Engineer: A phenylalanine on one of the target's strands sits in the binding site, among small hydrophobic residues and near the C-terminal helix. The target is the cyanophage baseplate Pam3 plug gp18 domain-containing protein, and the binder is a 91-residue minibinder.

Target sequence: MNVFNVVDYADQQFGTIINGRRVTIRLRYNGTNDRWSFDLSIDDLPVLTGRRIVTGVDLLKPFNFGLGAIFAVAVTPGAVPDRAALPAGTVLLFQASDEEVEAAAA

Starting binder: DNAYSASRVNITLVLPGGTTRTLSAPRKKEDEPGSSRALSKRELALLRRAARGDRRLALQLMGAGMKAKAANPDVTEDDFERILRENGFLQ

In silico complex, binder last:
Amino acid sequence: MNVFNVVDYADQQFGTIINGRRVTIRLRYNGTNDRWSFDLSIDDLPVLTGRRIVTGVDLLKPFNFGLGAIFAVAVTPGAVPDRAALPAGTVLLFQASDEEVEAAAA
Amino acid sequence: DNAYSASRVNITLVLPGGTTRTLSAPRKKEDEPGSSRALSKRELALLRRAARGDRRLALQLMGAGMKAKAANPDVTEDDFERILRENGFLQ
Repeated sequence: MNVFNVVDYADQQFGTIINGRRVTIRLRYNGTNDRWSFDLSIDDLPVLTGRRIVTGVDLLKPFNFGLGAIFAVAVTPGAVPDRAALPAGTVLLFQASDEEVEAAAA
Repeated sequence: DNAYSASRVNITLVLPGGTTRTLSAPRKKEDEPGSSRALSKRELALLRRAARGDRRLALQLMGAGMKAKAANPDVTEDDFERILRENGFLQ
């Protein structure tokens, strides 16, 4: 399980290894809609671009990348993933592995 | 394992004008080093019972569980079960 450490900067990128693959995530804030989106690359190959971050849904659906789920949850009731909430942690952004999702949801 | 479970992470900032800078950032300070970021096998099994096959609910409860453990590192697995019961997710 990965909890993403979002820094207070509008365009950031970080990577991790998941199931032996290099996964790169770029977070970009869009001031027009006051929301973040992310791009996803696997082994340096772009597989998602501009996926809007909203709470309450698996952000990787309907695709099956073998990365489990990426999910946003409001820590404070009513919080939305706006410019301040992701860096502050009032909306938590995390990845749960396929194994963890299976253990918790099957 | 993943590199984000370590105490630091590398983050690339894209500056105005297109230049980049790489930062080594700590995990957030409110996430004490003794806090579990991962849920235990028993905690995941409790979430399985609570979520009743609802994958979205399971993910919501995983997020809430990680937040609760970060806020109070003394939460035991028995406390976790009690909290789920008190909030109507078990039984």

Analyst: That residue is the target's Phe71. All structures and outcomes here are computed rather than measured, with each effect inferred from how the modelled interfaces compare. Each candidate is built on and judged against the reference, the best design so far.

Engineer: What happens with leucine in place of the binder's Arg48 and glutamate in place of Arg56?

Analyst: Arg48, on helix 2, touches target Ala103, Ala104 and Ala106. Arg56, on helix 3, contacts target Phe71 and hydrogen-bonds to the Gly56 backbone. The candidate scores below the reference. Its placement is uncertain, so contacts cannot say which mutation is responsible.

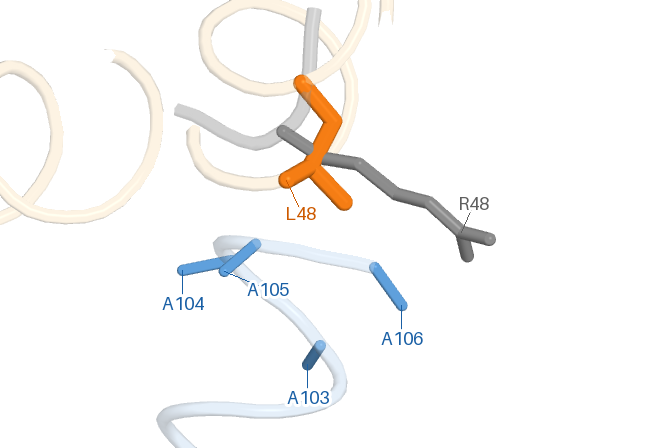
Leucine (orange) in place of Arg48 (gray), overlaid on the reference pose near target Ala103 to Ala106 (blue). The close-ups each come from a single predicted structure, whose polar contacts are dashed; some don't hold up in repeat predictions, and the text doesn't count them.

Engineer: And phenylalanine in place of Leu59, with aspartate in place of Gln60?

Analyst: Both original helix 3 residues touch target Phe71, and Leu59 also reaches Ala69. Predicted affinity falls sharply. No reliable pose emerges, though added bulk or charge could plausibly disturb this hydrophobic patch.

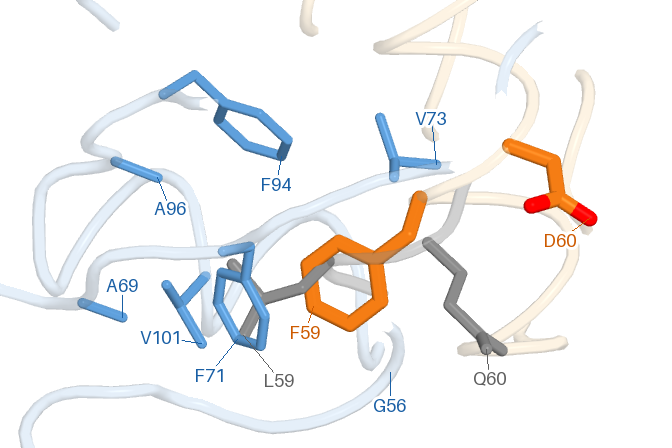
Phenylalanine in place of Leu59 and aspartate in place of Gln60, with target Ala69, Phe71 and Val73.

Engineer: What about isoleucine in place of Arg55 and methionine in place of Leu59?

Analyst: Arg55, on helix 3, forms a salt bridge with target Asp58, lies near Lys61 and touches Val101 and Ala105. Leu59 covers target Ala69 and Phe71. The pair is expected to reduce affinity. The model cannot place this binder confidently, so losing the salt bridge is only a possible cause.

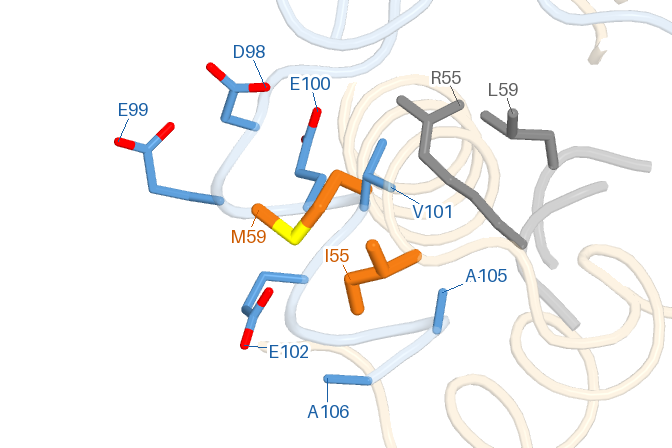
Isoleucine in place of Arg55 and methionine in place of Leu59, overlaid on the reference pose near target Val101 and Ala105.

Engineer: Take phenylalanine in place of Leu13, with leucine in place of Arg48.

Analyst: Leu13, on strand 1, has no consistent target contact, while Arg48 meets the target's terminal alanines. Predicted affinity falls, and the pose is unresolved. Both candidates with Leu48 cast suspicion on it, but neither isolates it.

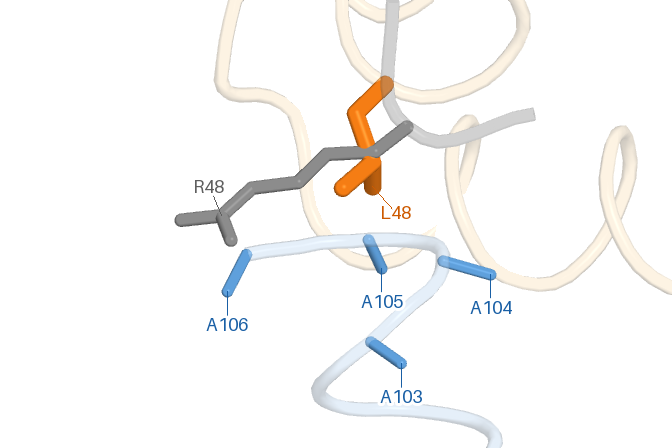
Leucine in place of Arg48, overlaid on the reference pose beside target Ala103 to Ala106.

Engineer: How do serine in place of Tyr4 and isoleucine in place of Met62 fare?

Analyst: Tyr4, on helix 1, touches target Asn2, Phe14 and Thr16. Met62, on helix 3, touches target Ala96, Glu100 and Ala104. This candidate scores below the reference, without a dependable pose. Losing the aromatic ring may cost packing, but the two effects cannot be separated.

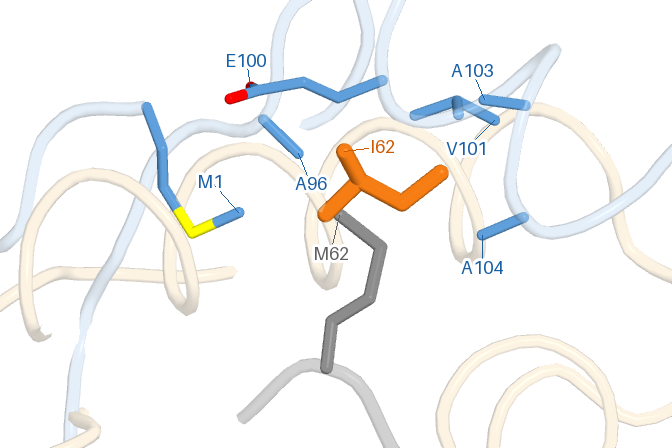
Isoleucine in place of Met62, overlaid on the reference pose near target Ala96, Glu100 and Ala104.

Engineer: And valine in place of Ile11?

Analyst: Ile11, on strand 1, makes no lasting target contact. Predicted affinity is about unchanged. The valine touches target Val7, and binder Thr12 and Val14 reach target Gln13 and Arg26, while Tyr4 leaves target Thr16. These exchanges apparently amount to little.

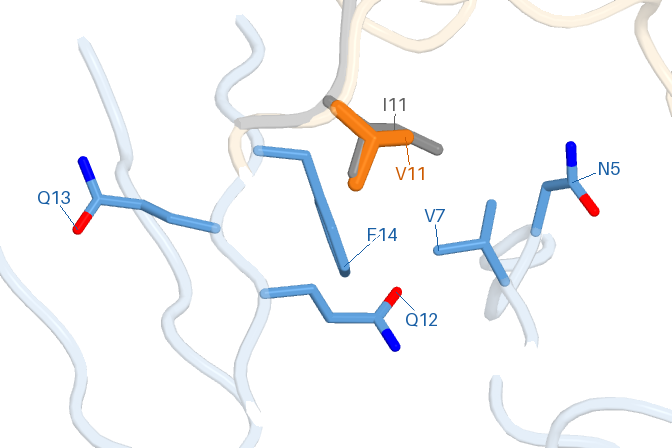
Valine in place of Ile11, with target Val7, Gln13 and Phe14.

Engineer: What about asparagine in place of Arg56 and isoleucine in place of Lys67?

Analyst: Arg56 meets target Gly56 and Phe71, and Lys67, farther along helix 3, touches target Val75. The candidate scores far above the reference and replaces it. Asn56 rests against target Gly56 and Val57 and hydrogen-bonds to the Asp58 backbone. Ile67 settles among target Val73, Val75, Leu92 and Phe94, a hydrophobic cluster that probably suits it better than lysine.

The pose also shifts. Binder Thr12 forms a backbone hydrogen bond with target Ala74, and binder Asn10 and Val14 reach target Pro77 and Gly56, while Gln60 leaves target Phe71. Neither mutation can take the credit alone.

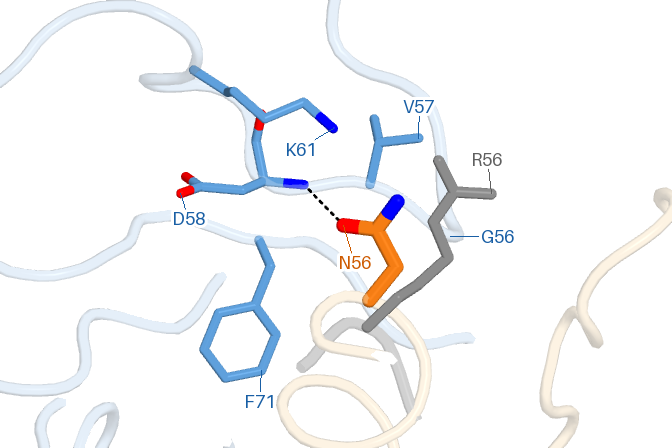
Asparagine in place of Arg56, with target Gly56, Val57 and Asp58.

Engineer: With those carried forward, what does glutamate in place of Leu59 do?

Analyst: Leu59 now touches target Asp58, Ala69, Phe71 and Val101. The mutation is expected to reduce affinity greatly. No trustworthy pose remains, but burying a carboxylate among hydrophobic residues and beside an aspartate is probably costly.

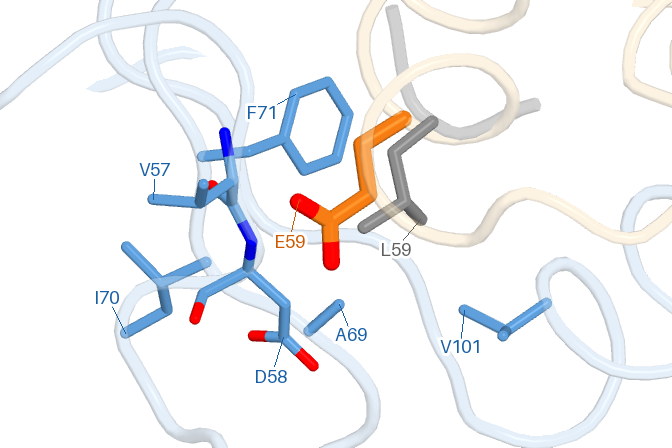
Glutamate in place of Leu59, overlaid on the reference pose near target Asp58, Ala69 and Phe71.

Engineer: And valine in place of Leu47?

Analyst: Leu47, on helix 2, only grazes target Ala104. The candidate scores about level with the reference, which stays. Valine sits more firmly against that alanine, evidently without much benefit here.

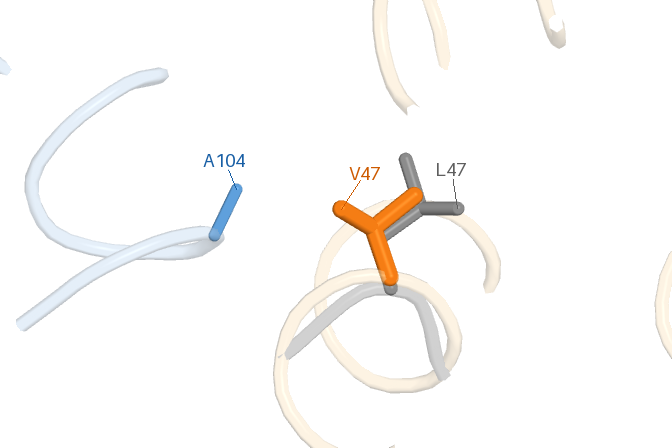
Valine in place of Leu47, beside target Ala104.

Engineer: How about valine in place of Met62?

Analyst: In this pose, Met62 spans target Met1, Glu100 and Ala104. Predicted affinity falls. Valine keeps only Met1, and binder Leu44 loses target Glu100. The shorter side chain probably cannot bridge the target's first strand and its helix.

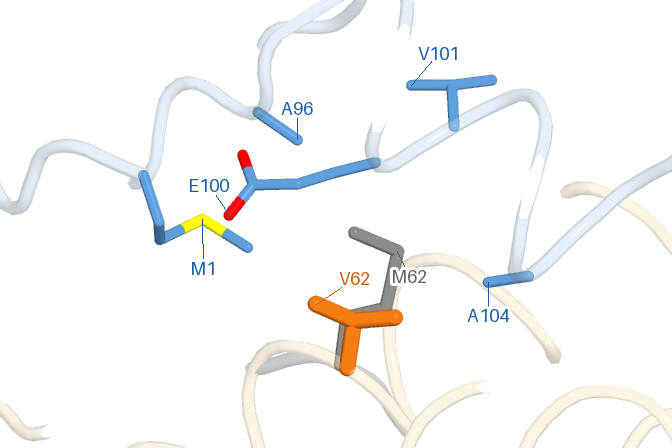
Valine in place of Met62, with target Met1, Glu100 and Ala104.

Engineer: Consider serine in place of Val14 and valine in place of Ala58.

Analyst: Val14, on strand 1, touches target Thr55 and Gly56, while Ala58, on helix 3, faces target Ala104 and Ala105. The pair scores below the reference. Ser14 merely brushes its neighbours, Val58 meets target Val101 instead, and binder Asn10, Arg55 and Met62 lose contacts. Weaker packing on the loop or crowding between the helices could be responsible.

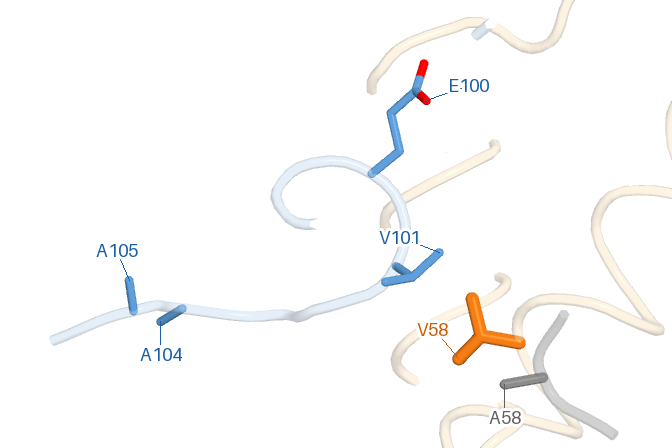
Valine in place of Ala58, with target Val101, Ala104 and Ala105.

Engineer: What does glutamate in place of Arg55 do?

Analyst: Arg55 pairs with target Asp58 and touches Ala105. Reversing its charge is expected to reduce affinity. Glutamate only skims target Lys61, Val101 and Ala105, and binder Leu44 and Ala58 lose contacts with the target helix. The salt bridge apparently outweighs any relief from repulsion by target Lys61.

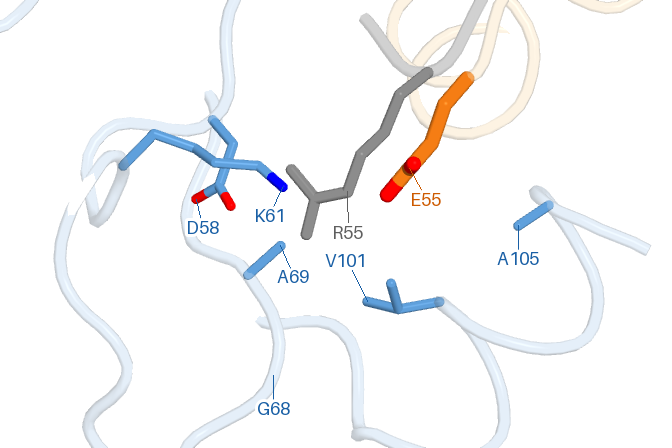
Glutamate in place of Arg55, with target Asp58, Lys61 and Ala105.

Engineer: And methionine in place of Ile11, with leucine in place of Ala51?

Analyst: Ile11 lightly touches target Val73, Ala74 and Val75, and Ala51, on helix 2, grazes target Ala104. Predicted affinity falls steeply. Both new side chains make only faint contact, and the pose shifts. Binder Arg55 and Asn56 gain hydrogen bonds, but Thr12 loses its backbone bond to target Ala74. Extra bulk at either position may push the binder out of alignment.

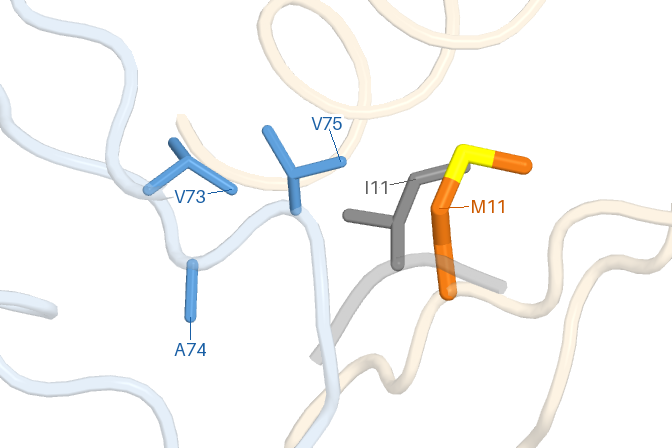
Methionine in place of Ile11, with target Val73, Ala74 and Val75.

Engineer: What about isoleucine in place of Met62, by itself?

Analyst: Met62 still contacts target Met1, Glu100 and Ala104. Predicted affinity holds roughly steady, and methionine stays. Isoleucine touches target Met1, Phe71 and Ala104, so it seems to preserve the bridge that valine loses.

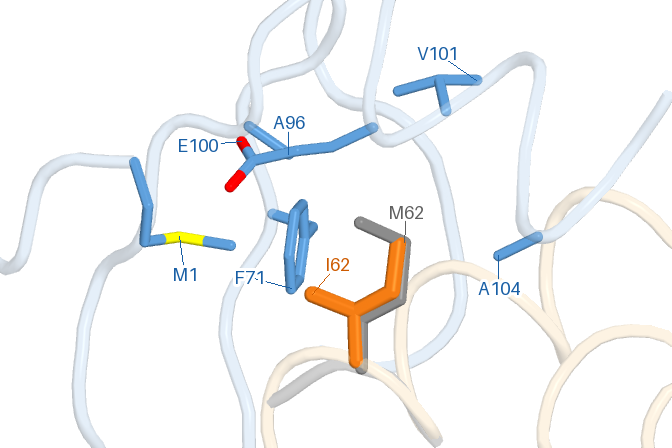
Isoleucine in place of Met62, with target Met1, Phe71 and Ala104.

Engineer: Take leucine in place of Val14 and isoleucine in place of Arg48.

Analyst: Val14 rests on target Thr55 and Gly56, and Arg48 on target Ala104 and Ala106. This candidate scores far below the reference. Leu14 has no stable target contact, Ile48 touches target Ala103 and Ala104, and binder Arg55 and Ala58 both lose target Ala105. The fit seems to suffer at both loop and helix, though each mutation's share is unknown.

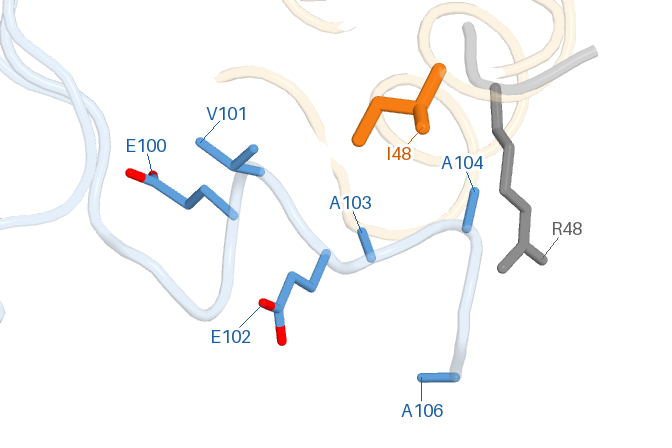
Isoleucine in place of Arg48, with target Ala103, Ala104 and Ala106.

Engineer: How do alanine in place of Thr12 and isoleucine in place of Asp31 fare?

Analyst: Thr12, on strand 1, bonds through its backbone to target Ala74, and Asp31, in a loop, has no regular target contact. Together the mutations are expected to enhance affinity, and both enter the reference. Ala12 keeps the backbone bond, and Ile31 brushes target Val75 and Leu92. Binder Gly34 and Ser35 gain backbone hydrogen bonds with target Val3, and Ser36 bonds to target Asn2, although Leu44 loses target Glu100. The added strand pairing may explain the gain, which belongs to the pair.

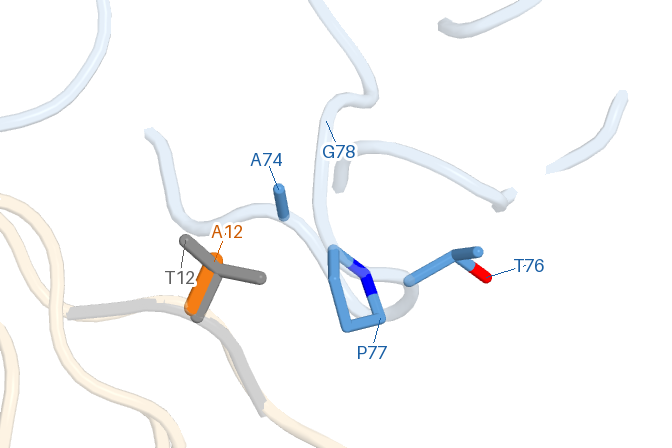
Alanine in place of Thr12, with target Ala74, Thr76 and Pro77.

Engineer: And valine in place of Leu47 on this reference?

Analyst: Leu47 again just skims target Ala104. Predicted affinity rises, and the candidate becomes the reference. Val47 and binder Ala58 both pack against that alanine, Leu44 regains target Glu100, and Ser36 trades its hydrogen bond to target Asn2 for packing. Since the same mutation is neutral earlier, the smaller side chain may help seat the helices only in this background.

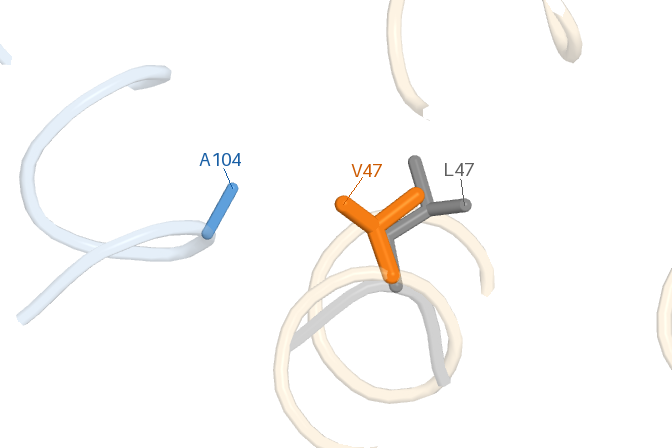
Valine in place of Leu47, next to target Ala104.

Engineer: What about valine in place of Ile11 and phenylalanine in place of Gln60?

Analyst: Ile11 grazes target Val73 through Val75, and Gln60 touches target Gly56 and Val73. The candidate scores far below the reference. Val11 remains peripheral, and Phe60 keeps only Val73. Binder Ala12 gains target Pro77, but Asn10 loses its backbone bond to target Thr76 and Val14 leaves target Gly56. The ring may dislodge strand 1, but valine is tested alone only in an earlier pose, so it could contribute.

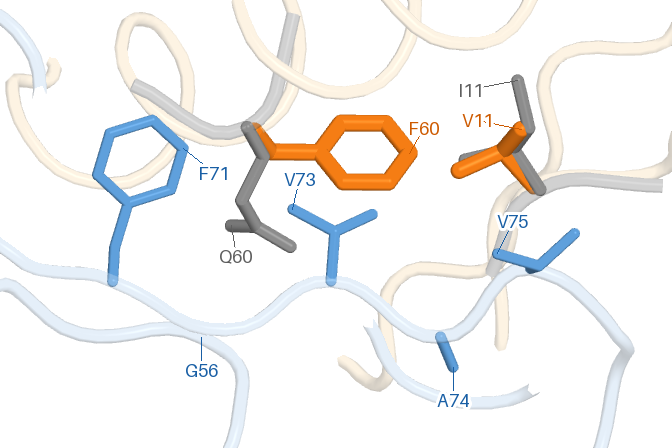
Valine in place of Ile11 and phenylalanine in place of Gln60, with target Gly56, Phe71 and Val73.

Engineer: Which design ranks best overall?

Analyst: The one carrying Ala12, Ile31, Val47, Asn56 and Ile67. It scores far above the start, and its interface is confidently predicted.

Its sequence: DNAYSASRVNIALVLPGGTTRTLSAPRKKEIEPGSSRALSKRELALVRRAARGDRNLALQLMGAGMIAKAANPDVTEDDFERILRENGFLQ

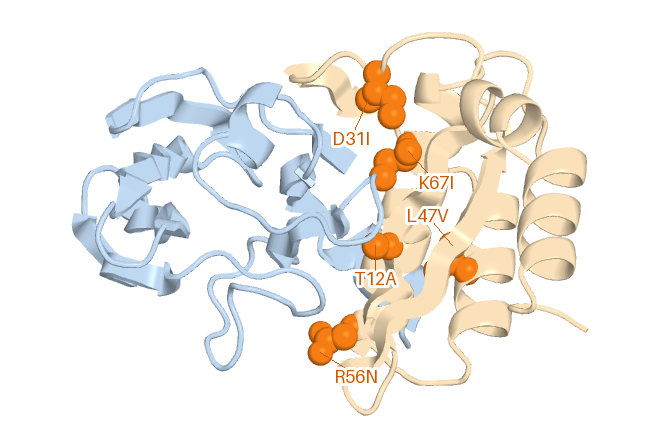
The final complex, with the target pale blue, the binder pale orange and side chains differing from the start as orange spheres.

Engineer: So what does this target want from a binder?

Analyst: The predictions favor a hydrophobic face on helix 3: Leu59 over target Phe71, methionine or isoleucine at position 62 between target Met1 and Ala104, Met66 against target Met1 and Phe94, and Ile67 in the cluster around target Val73 and Leu92. At its edge, they favor Arg55 for the charge of target Asp58 and Asn56 for its backbone.

Compact Val47 and Ala58 fit the target's alanine-rich helix, flanked by binder Leu44 and Arg48. Backbone hydrogen bonds join binder positions 10 and 12 to target Thr76 and Ala74, and positions 34, 35 and 37 to the target's first strand, while Val14 covers target Gly56.

The predictions most clearly disfavor negative charge at binder positions 55 and 59, and a side chain as short as valine at 62. Replacing Val14 or Arg48, or adding bulk at 51, 58 or 60, also looks unfavorable, though that evidence comes only from paired mutations.